How does an antibody grip a small helical surface where hydrophobic side chains sit among serine hydroxyls and acidic groups? It has to cover the greasy parts without leaving buried polar groups short of partners. That is the problem posed by this target, a phosphopantetheine attachment site family protein from Nocardiaceae.

Target sequence: MPITDWLTERVACYLDVPARDIDPTTPLAEIGIDSVSALSLCGEVEERWRIPADATLVFDYPTIAEIAGYLAGELAPQAAAS

Starting antibody Fv: VH: QVQLQESGPGLVKPSETLSLTCTVSGFSISSANWHWVRQAPGKGLEWLGVITTIRLTGYNTPFTSRLTISVDTSKNQFSLKLSSVTAADTAVYYCARSRRGVIDHWGQGTLVTVSS VL: EIVLTQSPDFQSVTPKEKVTITCRASQSVINLLHWYQQKPDQSPKLLIKHATTLASGIPSRFSGSGSGTDFTLTINSLEAEDAATYYCQQMFSLPLTFGQGTKLEIK

Predicted structure:
Amino acid sequence: MPITDWLTERVACYLDVPARDIDPTTPLAEIGIDSVSALSLCGEVEERWRIPADATLVFDYPTIAEIAGYLAGELAPQAAAS
Amino acid sequence: QVQLQESGPGLVKPSETLSLTCTVSGFSISSANWHWVRQAPGKGLEWLGVITTIRLTGYNTPFTSRLTISVDTSKNQFSLKLSSVTAADTAVYYCARSRRGVIDHWGQGTLVTVSS
Amino acid sequence: EIVLTQSPDFQSVTPKEKVTITCRASQSVINLLHWYQQKPDQSPKLLIKHATTLASGIPSRFSGSGSGTDFTLTINSLEAEDAATYYCQQMFSLPLTFGQGTKLEIK
Repeated sequence: MPITDWLTERVACYLDVPARDIDPTTPLAEIGIDSVSALSLCGEVEERWRIPADATLVFDYPTIAEIAGYLAGELAPQAAAS
Repeated sequence: QVQLQESGPGLVKPSETLSLTCTVSGFSISSANWHWVRQAPGKGLEWLGVITTIRLTGYNTPFTSRLTISVDTSKNQFSLKLSSVTAADTAVYYCARSRRGVIDHWGQGTLVTVSS
Repeated sequence: EIVLTQSPDFQSVTPKEKVTITCRASQSVINLLHWYQQKPDQSPKLLIKHATTLASGIPSRFSGSGSGTDFTLTINSLEAEDAATYYCQQMFSLPLTFGQGTKLEIK
């Protein structure tokens, strides 16, 4: 499953809006993701993808597209090396 | 009609652990984020911490070493434990719900006095 | 930590007057700023969510405006029942923080 689609579905759930209404290139804070939801998103990323994630993830990668790009990069080298 | 009700001892001795429970009715505890907020007599509101839908916690900085928030889904309750209390912890304690980035519901509050 | 500074701390007001309470954030919270009313010996009640949206059941004399760092709660025609302490609260960054409160009393 595409990482972007998964992230979009989780954000849609936090905002209680249809996933199709979410632009993955808009900063999460601007579409209304609050700090408690961001905490939950980082926890779900860590659980789902086995990549350490804390609040700096959303600071460093403020959009769904940027988070997905980061995760894709981490998974590709880690799958080959590990 | 979601309702939140705090319960626990109204008097706690210094150095002991303050323990409170919030009972949630009319709403599943698994479907929202749950907060503890306190208010010392005559003072403003102070956020203590949150437990999320996936049971992650976030605590206000002064409380990270003393505060534990937990959930019991079988009882539809969440709890606060604050260790090593002093008179400065005397306050009305509120439980609260948040959804979609806003705290939208509060319990009635319970006064906890820390005194010998 | 984001500090919310309310102004004024206290105001004595005449019924039917317009009341304006401000909240200034130490950094942008975009629109993740909420307003609460607390009457004596009661729990807080949500008035305005996301800076501008009136909460369910709140009279239309209440309104909120602003974004970023400067926010305003307005009571267009004050009623006696509006005597309370008002708090702004941000949910942009942990830890969540409240303003110090603005107490309104009736003259």

All structures and outcomes here are computed predictions, not measurements. Numbering runs sequentially along each chain, and antibody residues are marked heavy or light. Each round edits the reference, which is the best design so far, and is compared with it.

## Round 1: Serine in CDR-L3

What does light L94S do to the starting design?

Result: The edit is predicted to be harmful. Light Leu94 rests against target Ser35, and with serine in its place the complex has no reliable predicted arrangement. The shorter, polar side chain probably gives up useful nonpolar cover.

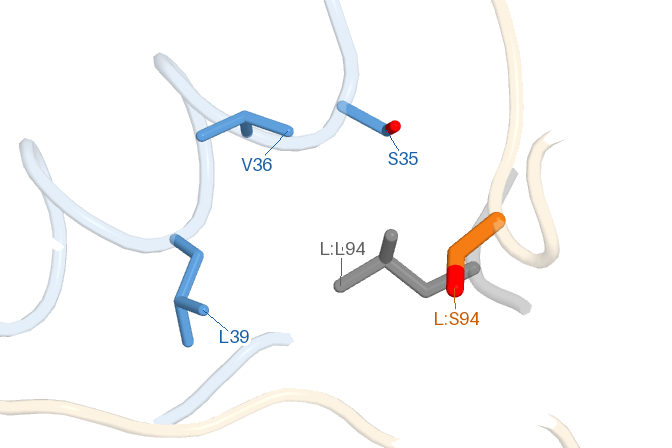
Light L94S is shown with target Ser35, Val36 and Leu39, with the old side chain gray, the new one orange and target residues blue. Each close-up shows one of several predicted models, with close polar atoms joined by dashes; the text counts only contacts that most of the models share.

## Round 2: Larger residues in three loops

How does heavy N33Y/G58L with light S93Y fare?

Result: The combination is predicted to be very harmful. In the reference, heavy Asn33 lies against target Val36, while heavy Gly58 and light Ser93 graze target Leu39 and Ser35, respectively. All three replacements add bulk, so crowding is plausible, but the variant cannot be placed with confidence and no single edit can be blamed.

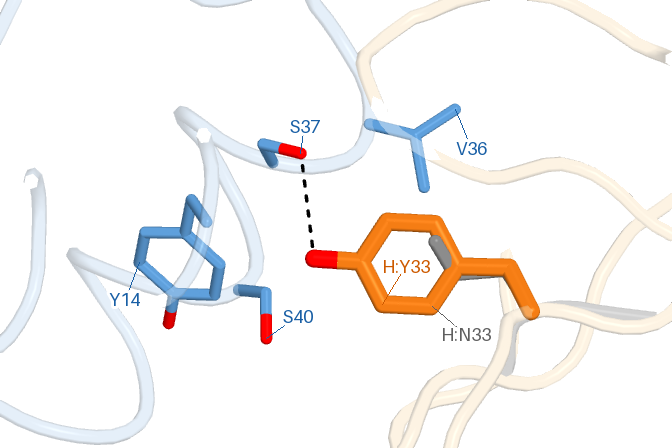
Heavy N33Y appears beside target Tyr14, Val36, Ser37 and Ser40.

## Round 3: Isoleucine in CDR-H1

What happens with heavy N33I alone?

Result: A strongly harmful effect is predicted. Isoleucine might seem a natural partner for target Val36, which heavy Asn33 touches, yet no dependable binding geometry emerges. Target Ser37 and Ser40 are also nearby, which suggests that a branched hydrocarbon unable to form hydrogen bonds fits poorly here.

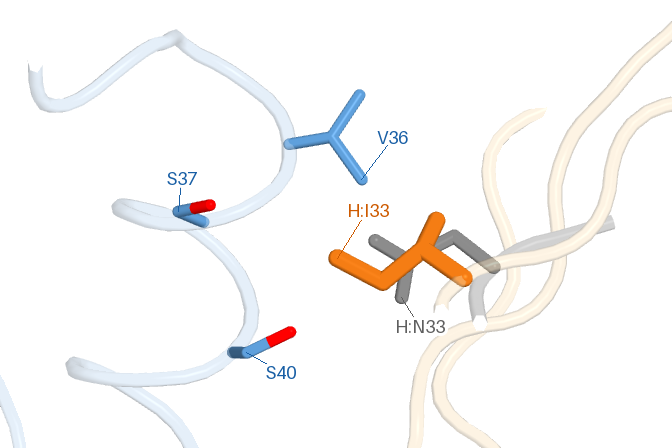
Heavy N33I is drawn with target Val36, Ser37 and Ser40.

## Round 4: Both CDR3 loops

What follows from pairing heavy R100N with light M91L?

Result: Together they are predicted to be harmful. Heavy Arg100 forms a salt bridge with target Asp16, which neutral asparagine cannot reproduce. Light Met91 leans on target Val36 and hydrogen-bonds to target Ser35 through its backbone. Leucine has the same backbone but may seat it differently. The variant's position is too uncertain to show which change matters.

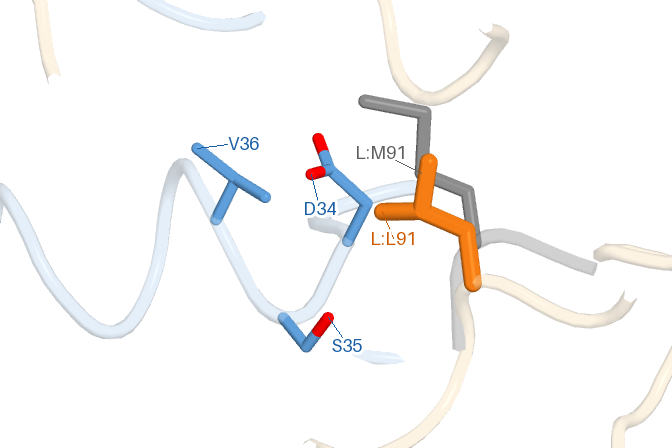
Light M91L is shown near target Asp34, Ser35 and Val36.

## Round 5: A ring in CDR-L3

How does the interface respond to light L96F?

Result: This edit is predicted to be very harmful. Light Leu96 only brushes target Ser35 and Val36, but phenylalanine leaves the complex without a trustworthy model. Faint contact need not mean spare room, and the rigid ring may crowd the target or neighboring antibody loops.

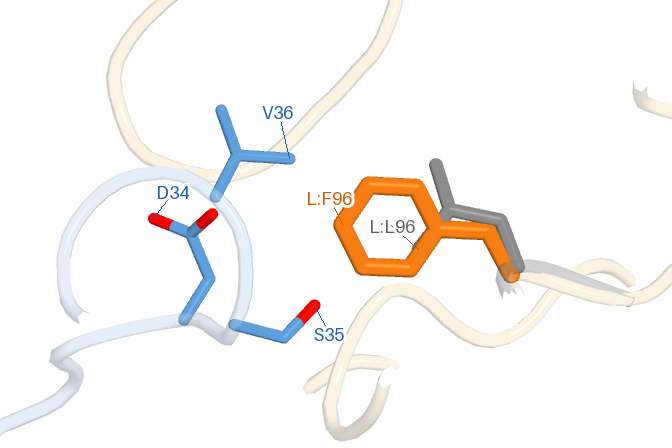
Light L96F is laid onto the earlier design's pose beside target Asp34, Ser35 and Val36.

## Round 6: Three aliphatic positions

What is the effect of heavy I54R with light L32N/L96V?

Result: The prediction is that the set is harmful. Heavy Ile54 lies along target Ser40, Gly43 and Glu44, and light Leu32 covers target Asp34. Both become polar, while light Leu96, at the edge of target Ser35 and Val36, shrinks. Arginine could in principle pair with target Glu44, but no reliable structure supports that. Lost packing is one possible explanation.

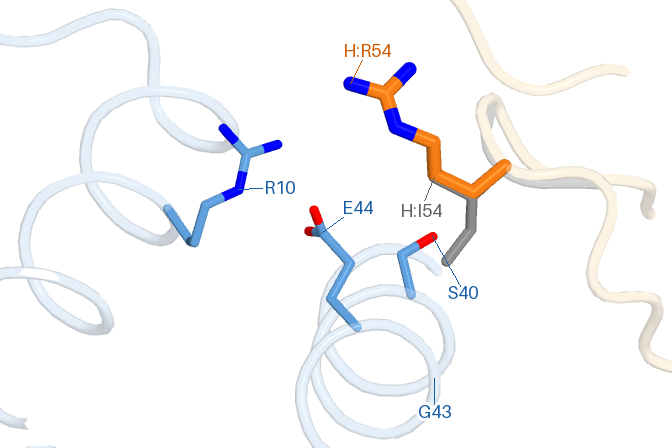
Heavy I54R is overlaid on the earlier design's pose with target Arg10, Ser40, Gly43 and Glu44.

## Round 7: Histidine and glycine

Where does heavy N33H/R100G lead?

Result: The pair is predicted to be helpful, and both edits enter the reference. Heavy His33 keeps asparagine's contact with target Val36, adds packing against target Tyr14 and hydrogen-bonds to target Ser37. Heavy Gly100 trades the salt bridge to target Asp16 for a main-chain hydrogen bond with the backbone of Tyr14.

There are costs nearby. Heavy Thr52 leaves target Leu39 and packs against target Ser40 instead of hydrogen-bonding to it, and heavy Gly101 loses its backbone bond to target Asp34. A small polar ring seems well matched to this mixed surface, though its contribution cannot be separated from glycine's.

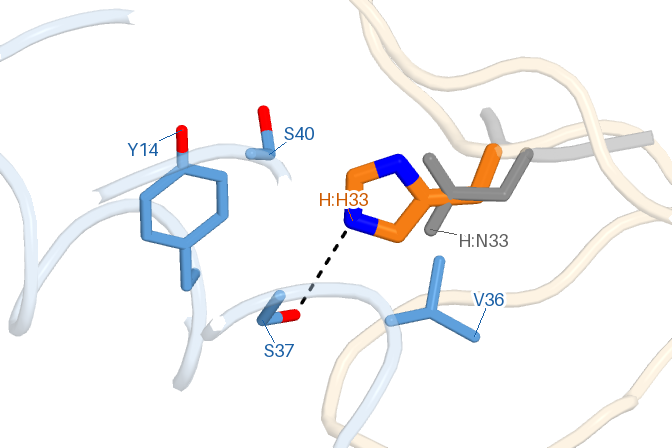
Heavy N33H appears with target Tyr14, Val36, Ser37 and Ser40.

## Round 8: An isomer in CDR-H2

What comes of moving a methyl branch with heavy I54L?

Result: The swap is predicted to be harmful. Either side chain contacts target Gly43 and Glu44, so the differences lie elsewhere. Heavy Thr52 and Leu56 gain packing, but heavy His33 loses its bond to target Ser37, and light Ile30 and Met91 lose packing against target Ala29 and Asp34. The new shape may tilt the whole interface.

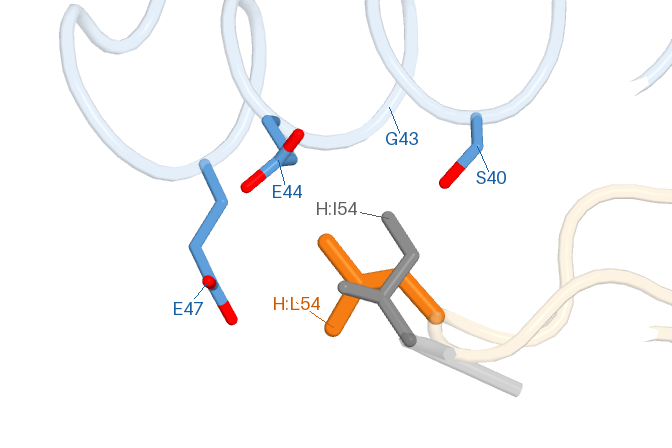
Heavy I54L is drawn beside target Ser40, Gly43, Glu44 and Glu47.

## Round 9: Edits across both chains

How does heavy G101T with light L32I/F92Y compare?

Result: These edits are predicted to be harmful overall. Where glycine hardly reaches target Asp34, heavy Thr101 packs against it and target Leu15, and hydrogen-bonds to the backbone of target Gly32. Light Ile32 keeps leucine's contact with Asp34 but loses Gly32. Light Tyr92, like phenylalanine, skims target Ala29 and Ser35. The contacts do not clearly explain the decline.

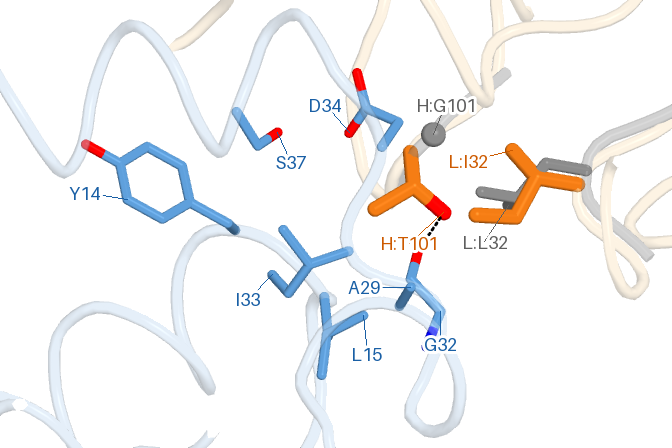
Light L32I and heavy G101T are shown with target residues including Leu15, Gly32 and Asp34.

## Round 10: An amide in CDR-H2

What does heavy T53N do on its own?

Result: A helpful effect is predicted, and the edit joins the reference. Heavy Asn53 preserves threonine's hydrogen bond to target Ser40 and also reaches target Tyr14. Next door, heavy Thr52 switches from packing against Ser40 back to hydrogen-bonding with it. The longer amide apparently spans both target residues while keeping the serine hydroxyl satisfied.

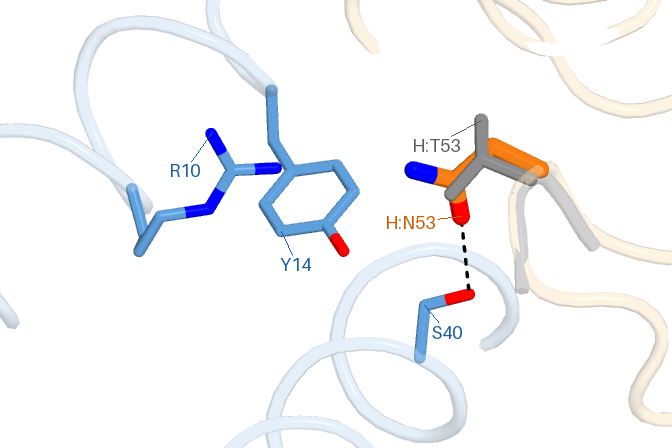
Heavy T53N sits beside target Arg10, Tyr14 and Ser40.

## Round 11: CDR-H2 and CDR-H3

What happens with heavy G58N/R99K/G101T?

Result: The trio is predicted to be helpful and is carried forward. Heavy Asn58 just reaches target Leu39, where glycine has no steady contact, and heavy Lys99 retains arginine's salt bridge to target Asp16. Heavy Thr101 again packs against target Leu15 and Asp34. Meanwhile, heavy Gly100 loses its backbone bond to target Tyr14, and light Ile30 and Leu32 release target Ala29 and Gly32.

Threonine's packing may outweigh those losses. However, G101T is also part of the harmful set in round 9, so its own value remains unsettled.

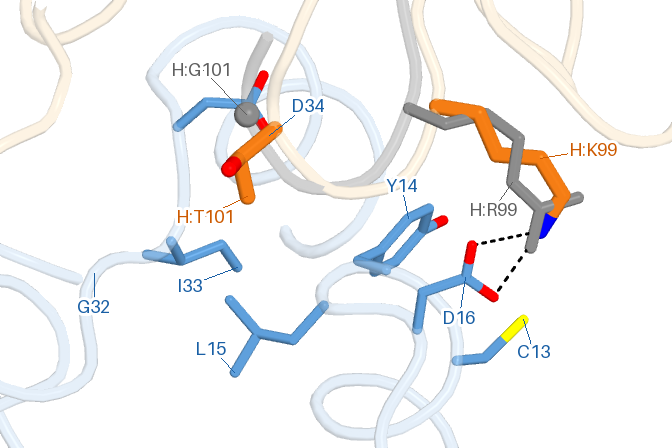
Heavy R99K/G101T is drawn with target residues including Leu15, Asp16 and Asp34.

## Round 12: Glutamine, phenylalanine and methionine

How does the design respond to heavy G100Q with light L32F/F92M?

Result: The change is predicted to be harmful. Heavy Gln100 turns a glancing contact with target Asp16 into packing and a hydrogen bond. Light Phe32 spreads from target Asp34 onto Ala29, Gly32 and Ile33, while light Met92 stays peripheral. However, heavy His33 and Asn53 lose their bonds to target Ser37 and Tyr14, and heavy Val50 leaves target Val36. New contacts at the rim may come at the expense of better ones in the center.

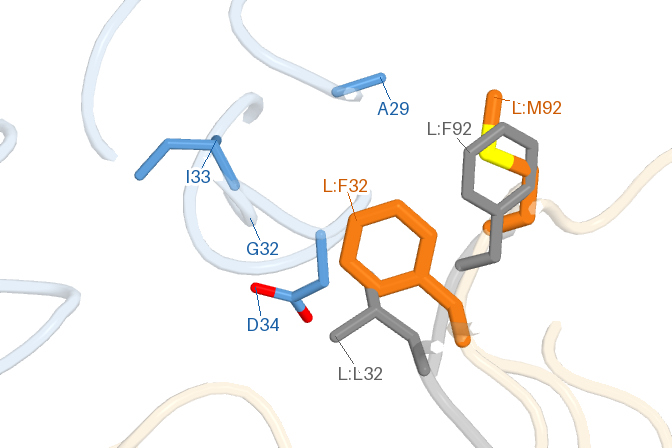
Light L32F/F92M appears with target Ala29, Gly32, Ile33 and Asp34.

## Round 13: Three edits in CDR-H2

What does heavy N53Y/I54Y/T57R bring?

Result: It is predicted to be strongly harmful. Heavy Tyr53 hydrogen-bonds to target Arg10 and rests on target Tyr14, but gives up asparagine's bonds to target Tyr14 and Ser40. Heavy Tyr54 extends to target Glu47 and bonds to Ser40 through its backbone, while heavy Arg57, like threonine, grazes target Leu39. Heavy Thr52 also loses its Ser40 bond, and heavy Thr101 leaves target Leu15. The large rings probably disrupt a compact polar network.

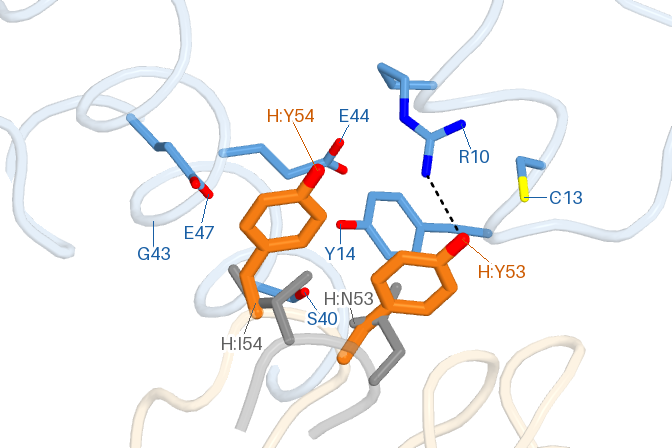
Heavy N53Y/I54Y is shown with target residues including Arg10, Tyr14, Ser40 and Glu47.

## Round 14: An acid and two rings

What is the outcome of heavy H33D/T52F with light M91H?

Result: A very harmful effect is predicted, and the variant has no well-defined placement. In the reference, heavy His33, heavy Thr52 and light Met91 hydrogen-bond to target Ser37, Ser40 and Ser35, respectively. Aspartate would put a charge beside hydrophobic target Val36, phenylalanine removes a hydroxyl, and histidine replaces a flexible chain lying against target Asp34. Any of these could contribute.

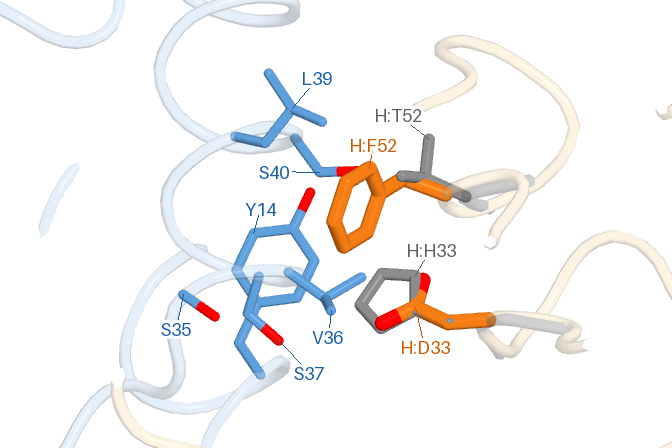
Heavy H33D/T52F is laid onto the earlier design's pose near target Tyr14, Val36, Ser37 and Ser40.

## Round 15: Isoleucine in CDR-L3

How does light S93I fare?

Result: The edit is predicted to be harmless, with essentially no change, so the reference keeps serine. Either residue only skims target Ser35, although neighboring light Phe92 gains contact with target Ala29. This side chain seems to contribute little to the interface.

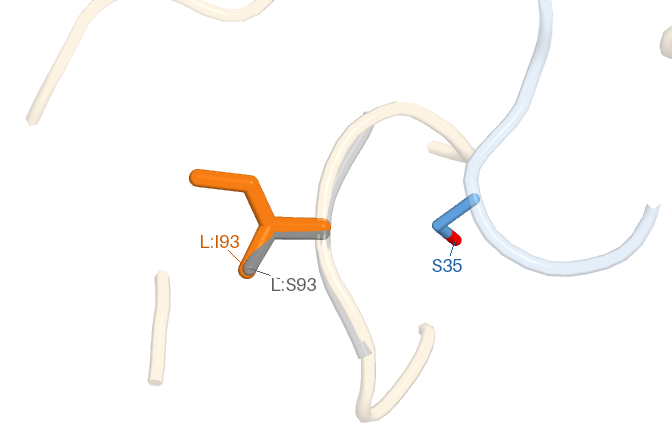
Light S93I is drawn beside target Ser35.

## What the predictions favor

The best design is the reference from round 11, carrying heavy N33H/T53N/G58N/R99K/R100G/G101T and an unchanged light chain. Its predicted binding is far better than that of the start, and its interface is modelled with confidence.

Final sequence: VH: QVQLQESGPGLVKPSETLSLTCTVSGFSISSAHWHWVRQAPGKGLEWLGVITNIRLTNYNTPFTSRLTISVDTSKNQFSLKLSSVTAADTAVYYCARSKGTVIDHWGQGTLVTVSS VL: EIVLTQSPDFQSVTPKEKVTITCRASQSVINLLHWYQQKPDQSPKLLIKHATTLASGIPSRFSGSGSGTDFTLTINSLEAEDAATYYCQQMFSLPLTFGQGTKLEIK

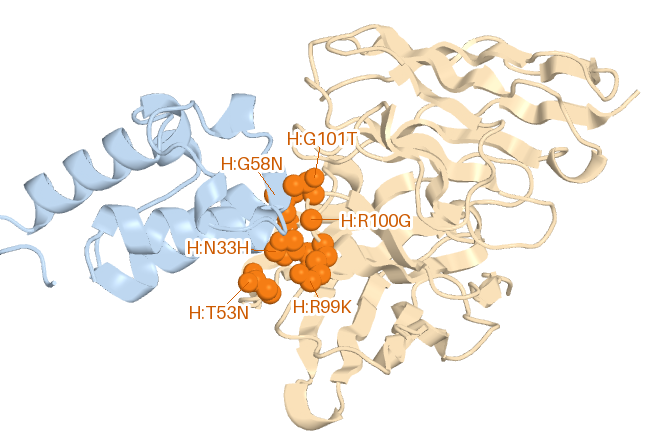
The final complex shows the target in pale blue and the binder in pale orange, with side chains that differ from the start as orange spheres.

The predictions favor compact hydrogen-bonding side chains at the center. Heavy His33 covers target Tyr14 and Val36 while bonding to Ser37, and heavy Thr52 and Asn53 share target Ser40, with the asparagine also bonding to Tyr14. Of the retained edits, only T53N is tested alone. Toward the edge, a positive charge at heavy 99 meets target Asp16, and heavy Thr101 lies against target Leu15 and Asp34.

Around these, the models favor aliphatic side chains of particular shapes: heavy Val50, Ile54 and Leu56 along the target helix, and light Leu32, Leu94 and Leu96 around target Asp34 to Val36, where the backbone of light Met91 holds Ser35.

Single edits argue against isoleucine at heavy 33, leucine at heavy 54, serine at light 94 and phenylalanine at light 96. Combined edits more tentatively warn against large rings at heavy 52 to 54, and against extra rim contacts that cost the central hydrogen bonds.